The target was the TnsA endonuclease N-terminal domain-containing protein from Acetobacteraceae, possibly a single domain of it.

Target sequence: MRKFALGAVPTHGNWNPHFPAKPPKAKAKDKTASKQEKGKAPDEEEQDQPKTRTQVPTYYPPAKGAQRYERLRNYHHRDAAFLLDARHEVRGWTSTAEAIEVHWEGKDFKFIPDFIVHEETRSYALTILHPLAKLDARRKKRLAAVRAACERQGLGFVYLNRDEVTEDAALPGAKDLFYYRYWQWPDSLPFTVSTVAERHAPATLGELHRLLDGFATWQQLLAMVANGFVVADVSAGLGRNTPVLACRTKGWRT

Starting binder sequence: MVSIDDLDGLTDEEARDAAVEYYMHGRLKEAIRFLRRAAGEAPLSDEELRRLLNIYARPPDFR

In silico complex, binder last:
Amino acid sequence: MRKFALGAVPTHGNWNPHFPAKPPKAKAKDKTASKQEKGKAPDEEEQDQPKTRTQVPTYYPPAKGAQRYERLRNYHHRDAAFLLDARHEVRGWTSTAEAIEVHWEGKDFKFIPDFIVHEETRSYALTILHPLAKLDARRKKRLAAVRAACERQGLGFVYLNRDEVTEDAALPGAKDLFYYRYWQWPDSLPFTVSTVAERHAPATLGELHRLLDGFATWQQLLAMVANGFVVADVSAGLGRNTPVLACRTKGWRT
Amino acid sequence: MVSIDDLDGLTDEEARDAAVEYYMHGRLKEAIRFLRRAAGEAPLSDEELRRLLNIYARPPDFR
């Protein structure tokens, strides 16, 4: 089992879904007049990125997925996967999204989001934009068409630039949680932790650790967070002041 | 207090509540049985259950 040691103090996350202000208007163009331009939009949101040394595929083992491994395009998508596994709102996710048919300016094209994300009451497509893409009016309209297509399938649509992922305050803590996911703990620990937390409602991981009175080491408590037995808000960082929101007797993988 | 005869019919929450009630009345053996019922298959010794009862039953500001 691979171990990673991370030590940075995280800051606030920027992970909020967006919804369009209003739905896109009905079809504006005769698509027979633009047939030869099908799928060739110059500012497409598809993953047709230049191949470079930094785009080596990675196999990532999700905490919150049915697949043993998710194939990720590059290290920016891996950073997003770390964040998805750490976000308490996320119940599940996949990087193997099906193409979404989008109608825009009389043309049809296929859009493949980078992730599909499932929260308790909603699901959304998540796309990490190319780092050189500027959001001018035309690109915003194209993204609105993508959002409308997602909404017809019951999906929200979220997009982030790479800096919003790599500079997310939660990212260092998310990487730490990946490391502690594989830390060993007594089989009884989820019951012990949830029993103490239900009674005493500690506000933070530090308070919970103190209340446990030696039933868990700090590392074992972080393992409880990483595996979903302790629900913590890591958006401002992972440490003794990290808020505890809930405890569960079943984790992400059970 | 919930009877020991009703042990198997309790929810986990009811079993924990019963465990505390017996513990507060000095009936440690019964308290441990109810907490063990709430623990299900969790492998806790009687001593660990006693330690957990002490933490669980404690008023909120004592730790």
């Amino acid at each position: 089992m691979r171990k990673f040691a991370l030590g940075a103090v995280p800051t606030h996350g920027n992970w909020n879904p967006h919804f369009p202000a209003k739905p896109p208007k009905a079809k504006a163009k005769d698509k027979t007049a633009s047939k030869q331009e099908k799928g060739k939009a110059p500012d497409e949101e598809e993953q047709d990125q230049p191949k470079t040394r930094t785009q080596v595929p990675t196999y990532y083992p999700p905490a919150k997925g049915a697949q043993r491994y998710e194939r990720l395009r590059n290290y920016h998508h891996r950073d997003a996967a770390f964040l998805l596994d750490a976000r308490h709102e996320v119940r599940g996710w996949t990087s193997t999204a099906e193409a979404i048919e989008v109608h825009w300016e009389g043309k049809d094209f296929k859009f493949i989001p980078d992730f599909i994300v499932h929260e308790e009451t909603r699901s959304y497509a998540l796309t990490i934009l190319h780092p050189l893409a500027k959001l001018d009016a035309r690109r915003k309209k194209r993204l609105a068409a993508v959002r409308a297509a997602c909404e017809r399938q019951g999906l929200g649509f979220v997009y982030l630039n790479r800096d919003e992922v790599t500079e997310d305050a939660a990212l260092p803590g998310a990487k730490d949680l990946f490391y502690y996911r594989y830390w060993q703990w007594p089989d009884s620990l989820p019951f012990t932790v949830s029993t103490v937390a239900e009674r005493h409602a500690p506000a933070t991981l530090g308070e919970l650790h103190r209340l446990l009175d030696g039933f868990a080491t700090w590392q074992q408590l972080l393992a409880m967070v990483a595996n979903g037995f302790v629900v913590a808000d890591v958006s401002a960082g992972l440490g003794r002041n990290t808020p505890v929101l809930a405890c569960r007797t079943k984790g992400w993988r059970t | 207090m919930v009877s020991i005869d009703d042990l198997d019919g309790l929810t986990d929450e009811e079993a924990r509540d019963a465990a505390v009630e017996y513990y507060m009345h000095g009936r440690l053996k019964e308290a441990i049985r109810f907490l063990r019922r709430a623990a299900g298959e969790a492998p806790l010794s009687d001593e660990e259950l006693r330690r957990l009862l002490n933490i669980y039953a404690r008023p909120p500001d004592f730790r």

All structures and binding outcomes described here were computed predictions, and none was measured.

## Design 1: L52E and R58K

Here L52E and R58K were examined, and predicted binding was greatly diminished. Binder L52, on helix 4, had nestled against target F191, T192, T195 and F215, while loop residue R58 only grazed target R199 and H200. The variant could not be placed reliably. Burying a carboxylate in that largely nonpolar patch seemed the likelier cause, though the swaps were not separated.

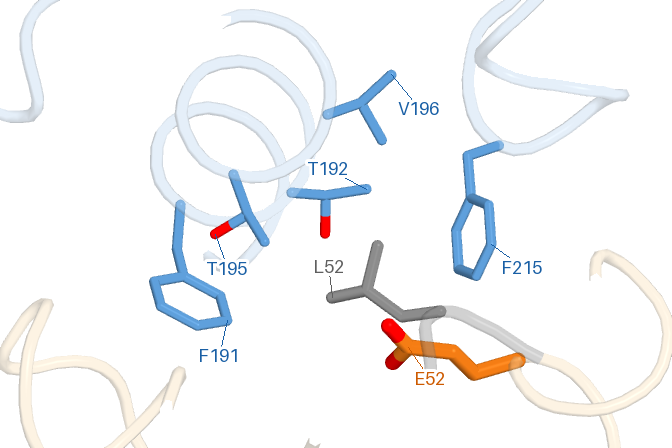
L52E overlaid on the earlier pose, with the old side chain gray, the new one orange and target F191, T192, T195, V196 and F215 blue. Dashes in these pictures mark polar contacts in a single prediction; the discussion ignores those that don't recur across predictions.

## Design 2: A38L

If A38L were made, binding would probably be about the same. Alanine and leucine at this helix 3 position both rested against target F191, so the extra bulk found no new partner. Elsewhere, binder L52 lost contact with target F215. The starting binder remained the current lead.

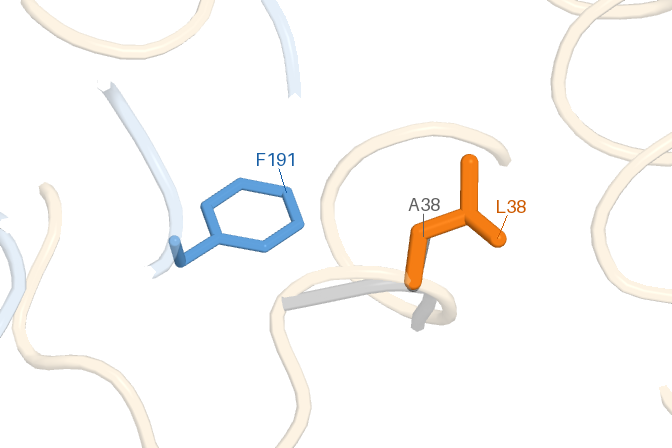
A38L beside target F191.

## Design 3: L35N and E48I

With L35N and E48I, the modelled binder bound far less avidly. Binder L35, on helix 3, had only brushed target F191, and E48, on helix 4, had lain against target F215. No dependable complex emerged. Asparagine may have weakened the binder's own hydrophobic packing, or branched isoleucine may have fitted poorly beside F215.

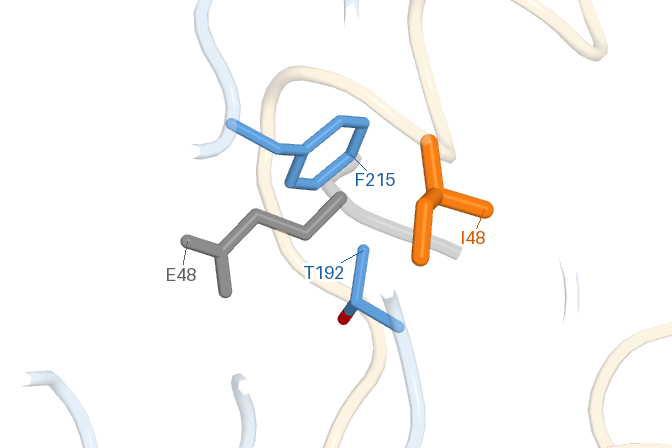
E48I superimposed on the earlier pose, near target T192 and F215.

## Design 4: A39P and R63H

Bearing A39P and R63H, the binder was predicted to bind much less strongly. Binder A39 had touched target F191 from helix 3, and the terminal R63 had sat near the similarly charged target R210. The variant's position was uncertain. Histidine should have eased that repulsion, so suspicion fell on proline, which disrupts helical hydrogen bonding.

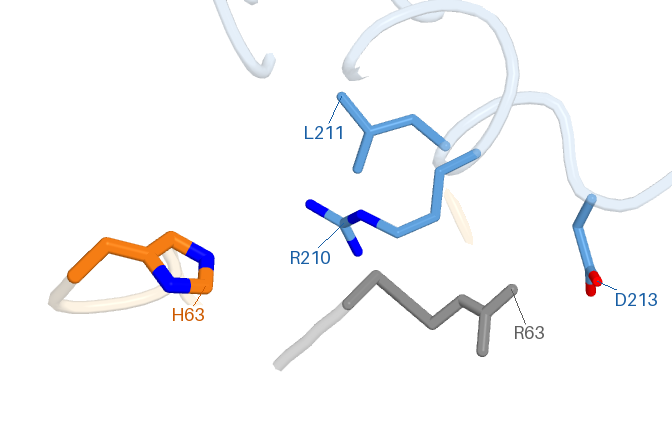
R63H laid onto the earlier pose, with target R210, L211 and D213.

## Design 5: L44E

Predicted binding after L44E was far weaker. From the loop before helix 4, the binder's leucine had leaned on target S188 and F191, whereas the glutamate variant found no convincing placement. This single swap suggested that the position needed a nonpolar side chain, since a charge against the F191 ring would shed water with little in return.

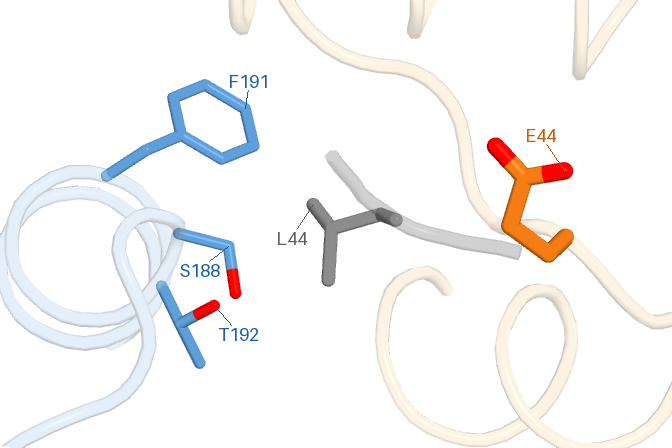
L44E overlaid on the earlier pose, beside target S188, F191 and T192.

## Design 6: L35V and A57G

Incorporating L35V and A57G sharply reduced predicted affinity. Binder L35 had been at the fringe of target F191, and A57, on helix 4, at the fringe of target R199. Such slight contacts did not explain why the complex became unreliable. Valine and glycine both favor helices less than the residues they replaced, so the binder's fold may have suffered.

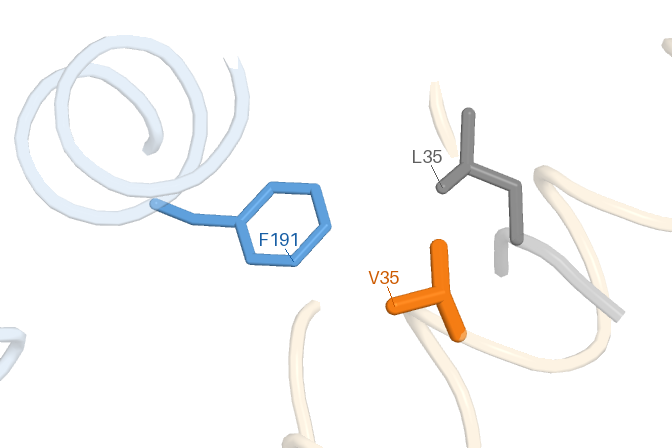
L35V placed on the earlier pose, near target F191.

## Design 7: L35I and I55M

Here L35I and I55M were examined, and computed binding fell steeply. Binder I55, on helix 4, had fitted against target V196 and F215, with its backbone hydrogen-bonded to target H200. Both swaps preserved hydrophobicity, yet no trustworthy arrangement resulted. Shape may have mattered at 55, or the loss may have come from replacing L35, which had only skimmed target F191.

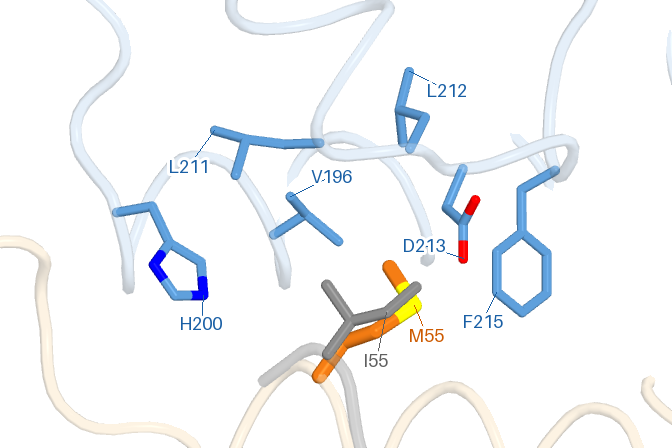
I55M among target V196, H200, L211, L212, D213 and F215.

## Design 8: E13D and M24R

If E13D and M24R were made, binding would probably be improved. Neither helix 2 position had kept a steady contact with the target. Afterwards, binder D13 lay near target E198 and binder R24 near target R199. Both pairings brought like charges together, so the contacts did not explain the gain. This design became the current lead, carrying both swaps forward.

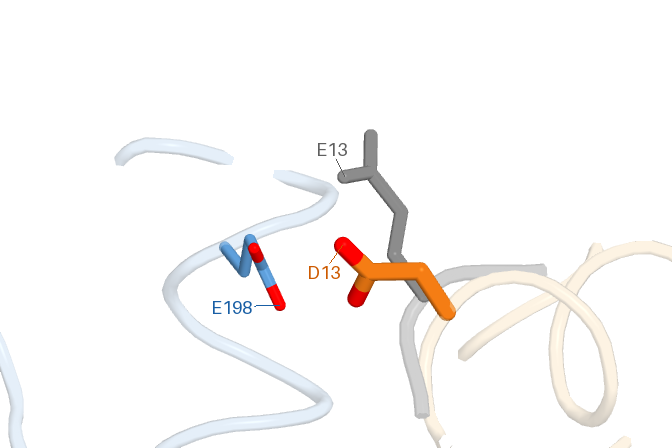
E13D near target E198.

## Design 9: Y56F

With Y56F, the binder was expected to bind less avidly. On helix 4, phenylalanine reproduced tyrosine's contacts with target T195 and R199, including the backbone hydrogen bond to R199. Binder R16 also gained a hydrogen bond to T195. The contacts left the decline unexplained, although a bulky ring may have been harder to accommodate at this partly polar site without its hydroxyl. The current lead kept Y56.

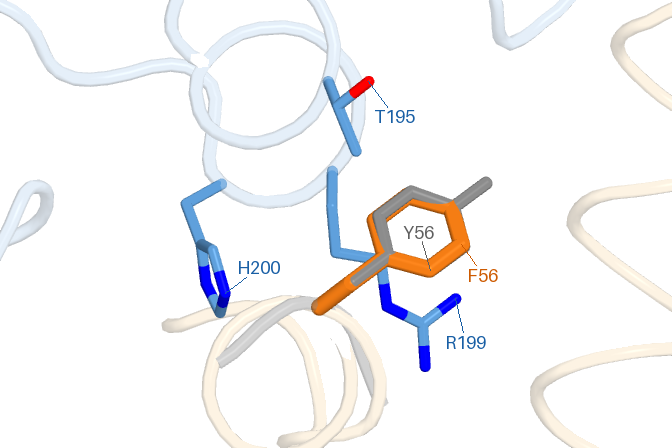
Y56F beside target T195, R199 and H200.

## Design 10: R24S and I55Q

Bearing R24S and I55Q, the binder bound much less strongly in the prediction and had no well-defined position. Serine removed the binder's positive charge near target R199, while glutamine put a polar amide where isoleucine had met target V196 and F215. Losing that close nonpolar fit was a plausible cause, but R24 had been part of the earlier gain and its removal could also have mattered.

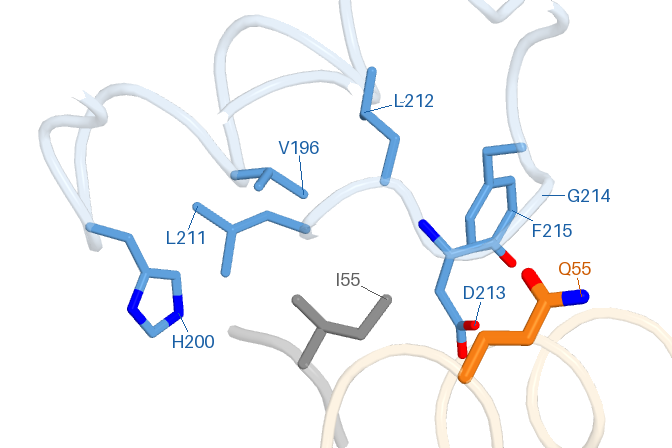
I55Q superimposed on the earlier pose, among target V196, H200, L211, L212, D213, G214 and F215.

## Design 11: L52A and I55R

Computed binding after L52A and I55R was much weaker, with no credible docking. These binder positions, a turn apart on helix 4, had together covered target F191, T192, T195, V196 and F215. Alanine probably left a gap, and arginine brought a long, charged chain to a nonpolar surface. Either could have been enough.

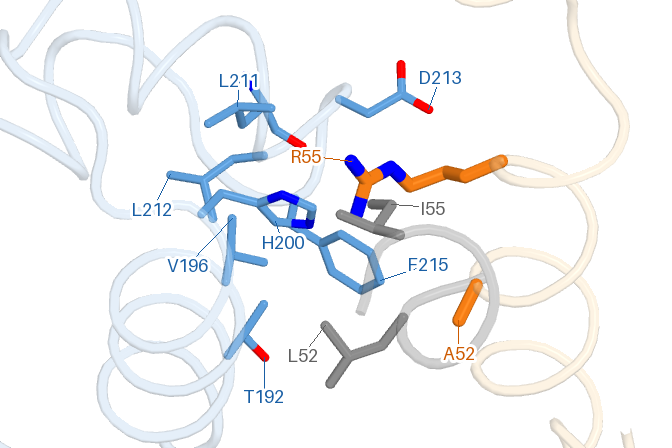
I55R and L52A overlaid on the earlier pose, with target T192, V196, H200, L211, L212, D213 and F215.

## Design 12: P43Y and R51E

Incorporating P43Y and R51E greatly lowered expected affinity. Binder loop residue P43 had rested on target D187 and S188. On helix 4, R51 had lain along target F215 and hydrogen-bonded to the backbone of target D213. The variant's placement was unresolved. Glutamate could not donate such a bond and might have been repelled by D213, while losing proline could have loosened the loop.

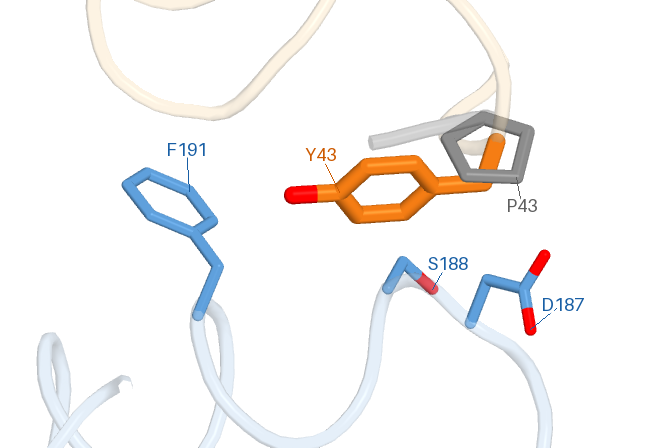
P43Y laid onto the earlier pose, near target D187, S188 and F191.

## Design 13: A42F and A57D

Here A42F and A57D were examined, and predicted binding was enhanced. In the binder's loop, A42 had reached only target S188, whereas F42 also met F191 and T249. D57, like the alanine before it, just brushed target R199. Elsewhere, binder I55 gained contact with target D213, binder R58 formed a salt bridge to D213, and binder L52 lost touch with target F215.

The ring's wider coverage offered a reasonable explanation, but neither swap was tested alone. Both entered the current lead.

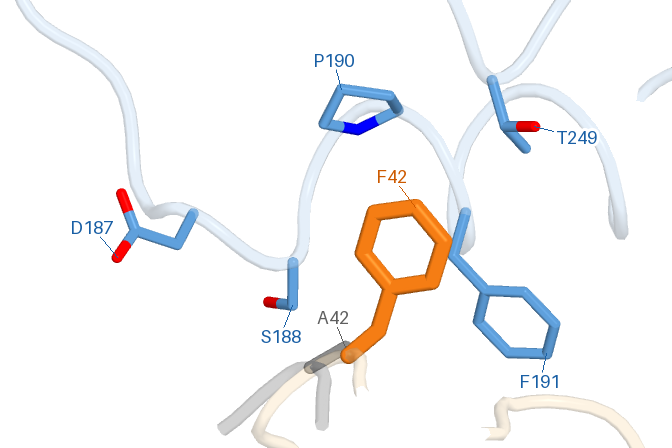
A42F among target D187, S188, P190, F191 and T249.

## Design 14: F42Y and E48F

If F42Y and E48F were made, binding would probably be severely compromised. Binder F42 had sat against target S188, F191 and T249, and binder E48 against target F215. The new complex was too uncertain to interpret. The added hydroxyl may have crowded the site at 42, or a hydrophobic replacement may have been unsuitable at 48, as was also possible with E48I.

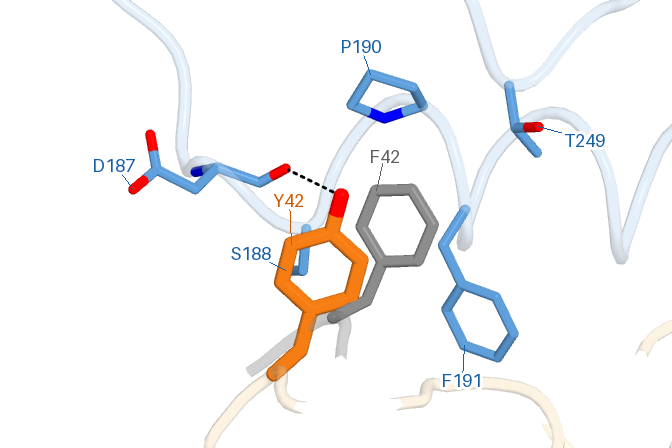
F42Y with target D187, S188, P190, F191 and T249.

## Design 15: Y56L

With Y56L, the modelled binder bound far more avidly. Leucine retained the contacts with target T195 and R199 and the backbone hydrogen bond to R199, while giving up a hydrogen bond that tyrosine made to target E198 in the current lead. Binder R16 settled against T195, and binder L52 traded T195 for target F215.

A compact aliphatic side chain may have let helix 4 seat better than either aromatic ring had. This design became the current lead.

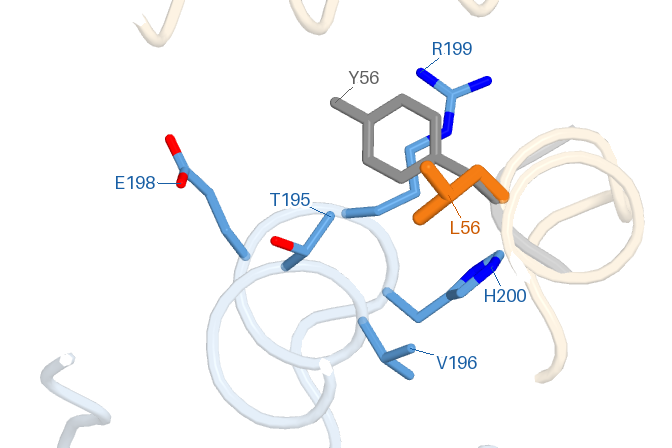
Y56L beside target T195, V196, E198, R199 and H200.

## Design 16: L56D

Bearing L56D, the binder was predicted to bind far less strongly. Leucine's contacts with target T195 and R199 gave way to a complex with no reliable geometry. Although aspartate might have paired with R199, the position apparently needed nonpolar surface against threonine and the arginine's aliphatic stem. Nearby target E198 may also have repelled it.

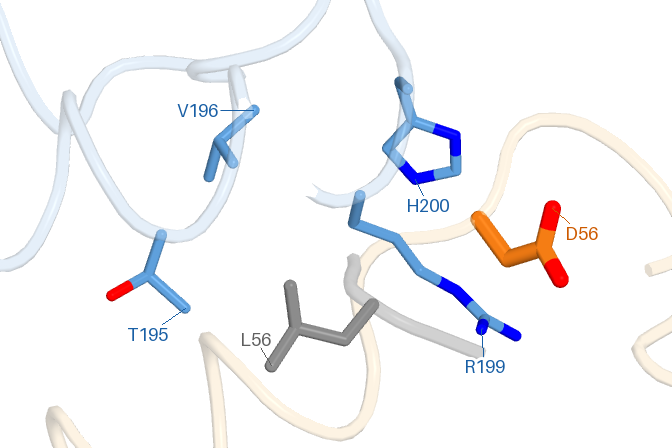
L56D overlaid on the earlier pose, near target T195, V196, R199 and H200.

## What the predictions favored

Design 15 was the best overall, combining E13D, M24R, A42F, Y56L and A57D. It had a confidently modelled interface and far better predicted binding than the start.

Final binder sequence: MVSIDDLDGLTDDEARDAAVEYYRHGRLKEAIRFLRRAAGEFPLSDEELRRLLNILDRPPDFR

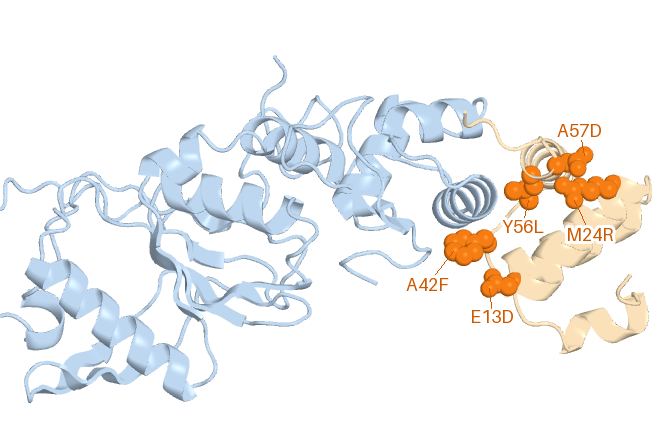
The final complex, with the target pale blue, the binder pale orange and side chains that differ from the start as orange spheres.

The predictions favored nonpolar coverage of target F191, V196 and F215. Binder A39, F42, L44 and L52 gathered around F191, with L52 also reaching F215 and I55 meeting both V196 and F215. Binder P43 held the neighboring contact with target D187 and S188. At position 56, against target T195 and R199, leucine was the best side chain tried.

Polar contacts bordered this core. Binder R16, R58 and D61 formed salt bridges with target E198, D213 and R210, respectively, and binder R51 hydrogen-bonded to the D213 backbone. The binder's backbone at 55 and 56 bonded to target H200 and R199.

The clearest things to avoid were acidic side chains at binder positions 44 and 56, with phenylalanine at 56 a lesser setback and extra bulk at 38 offering no benefit. On the weaker evidence of paired swaps, the predictions also favored keeping L35, P43, E48, R51, L52 and I55, and keeping proline and glycine out of the helices.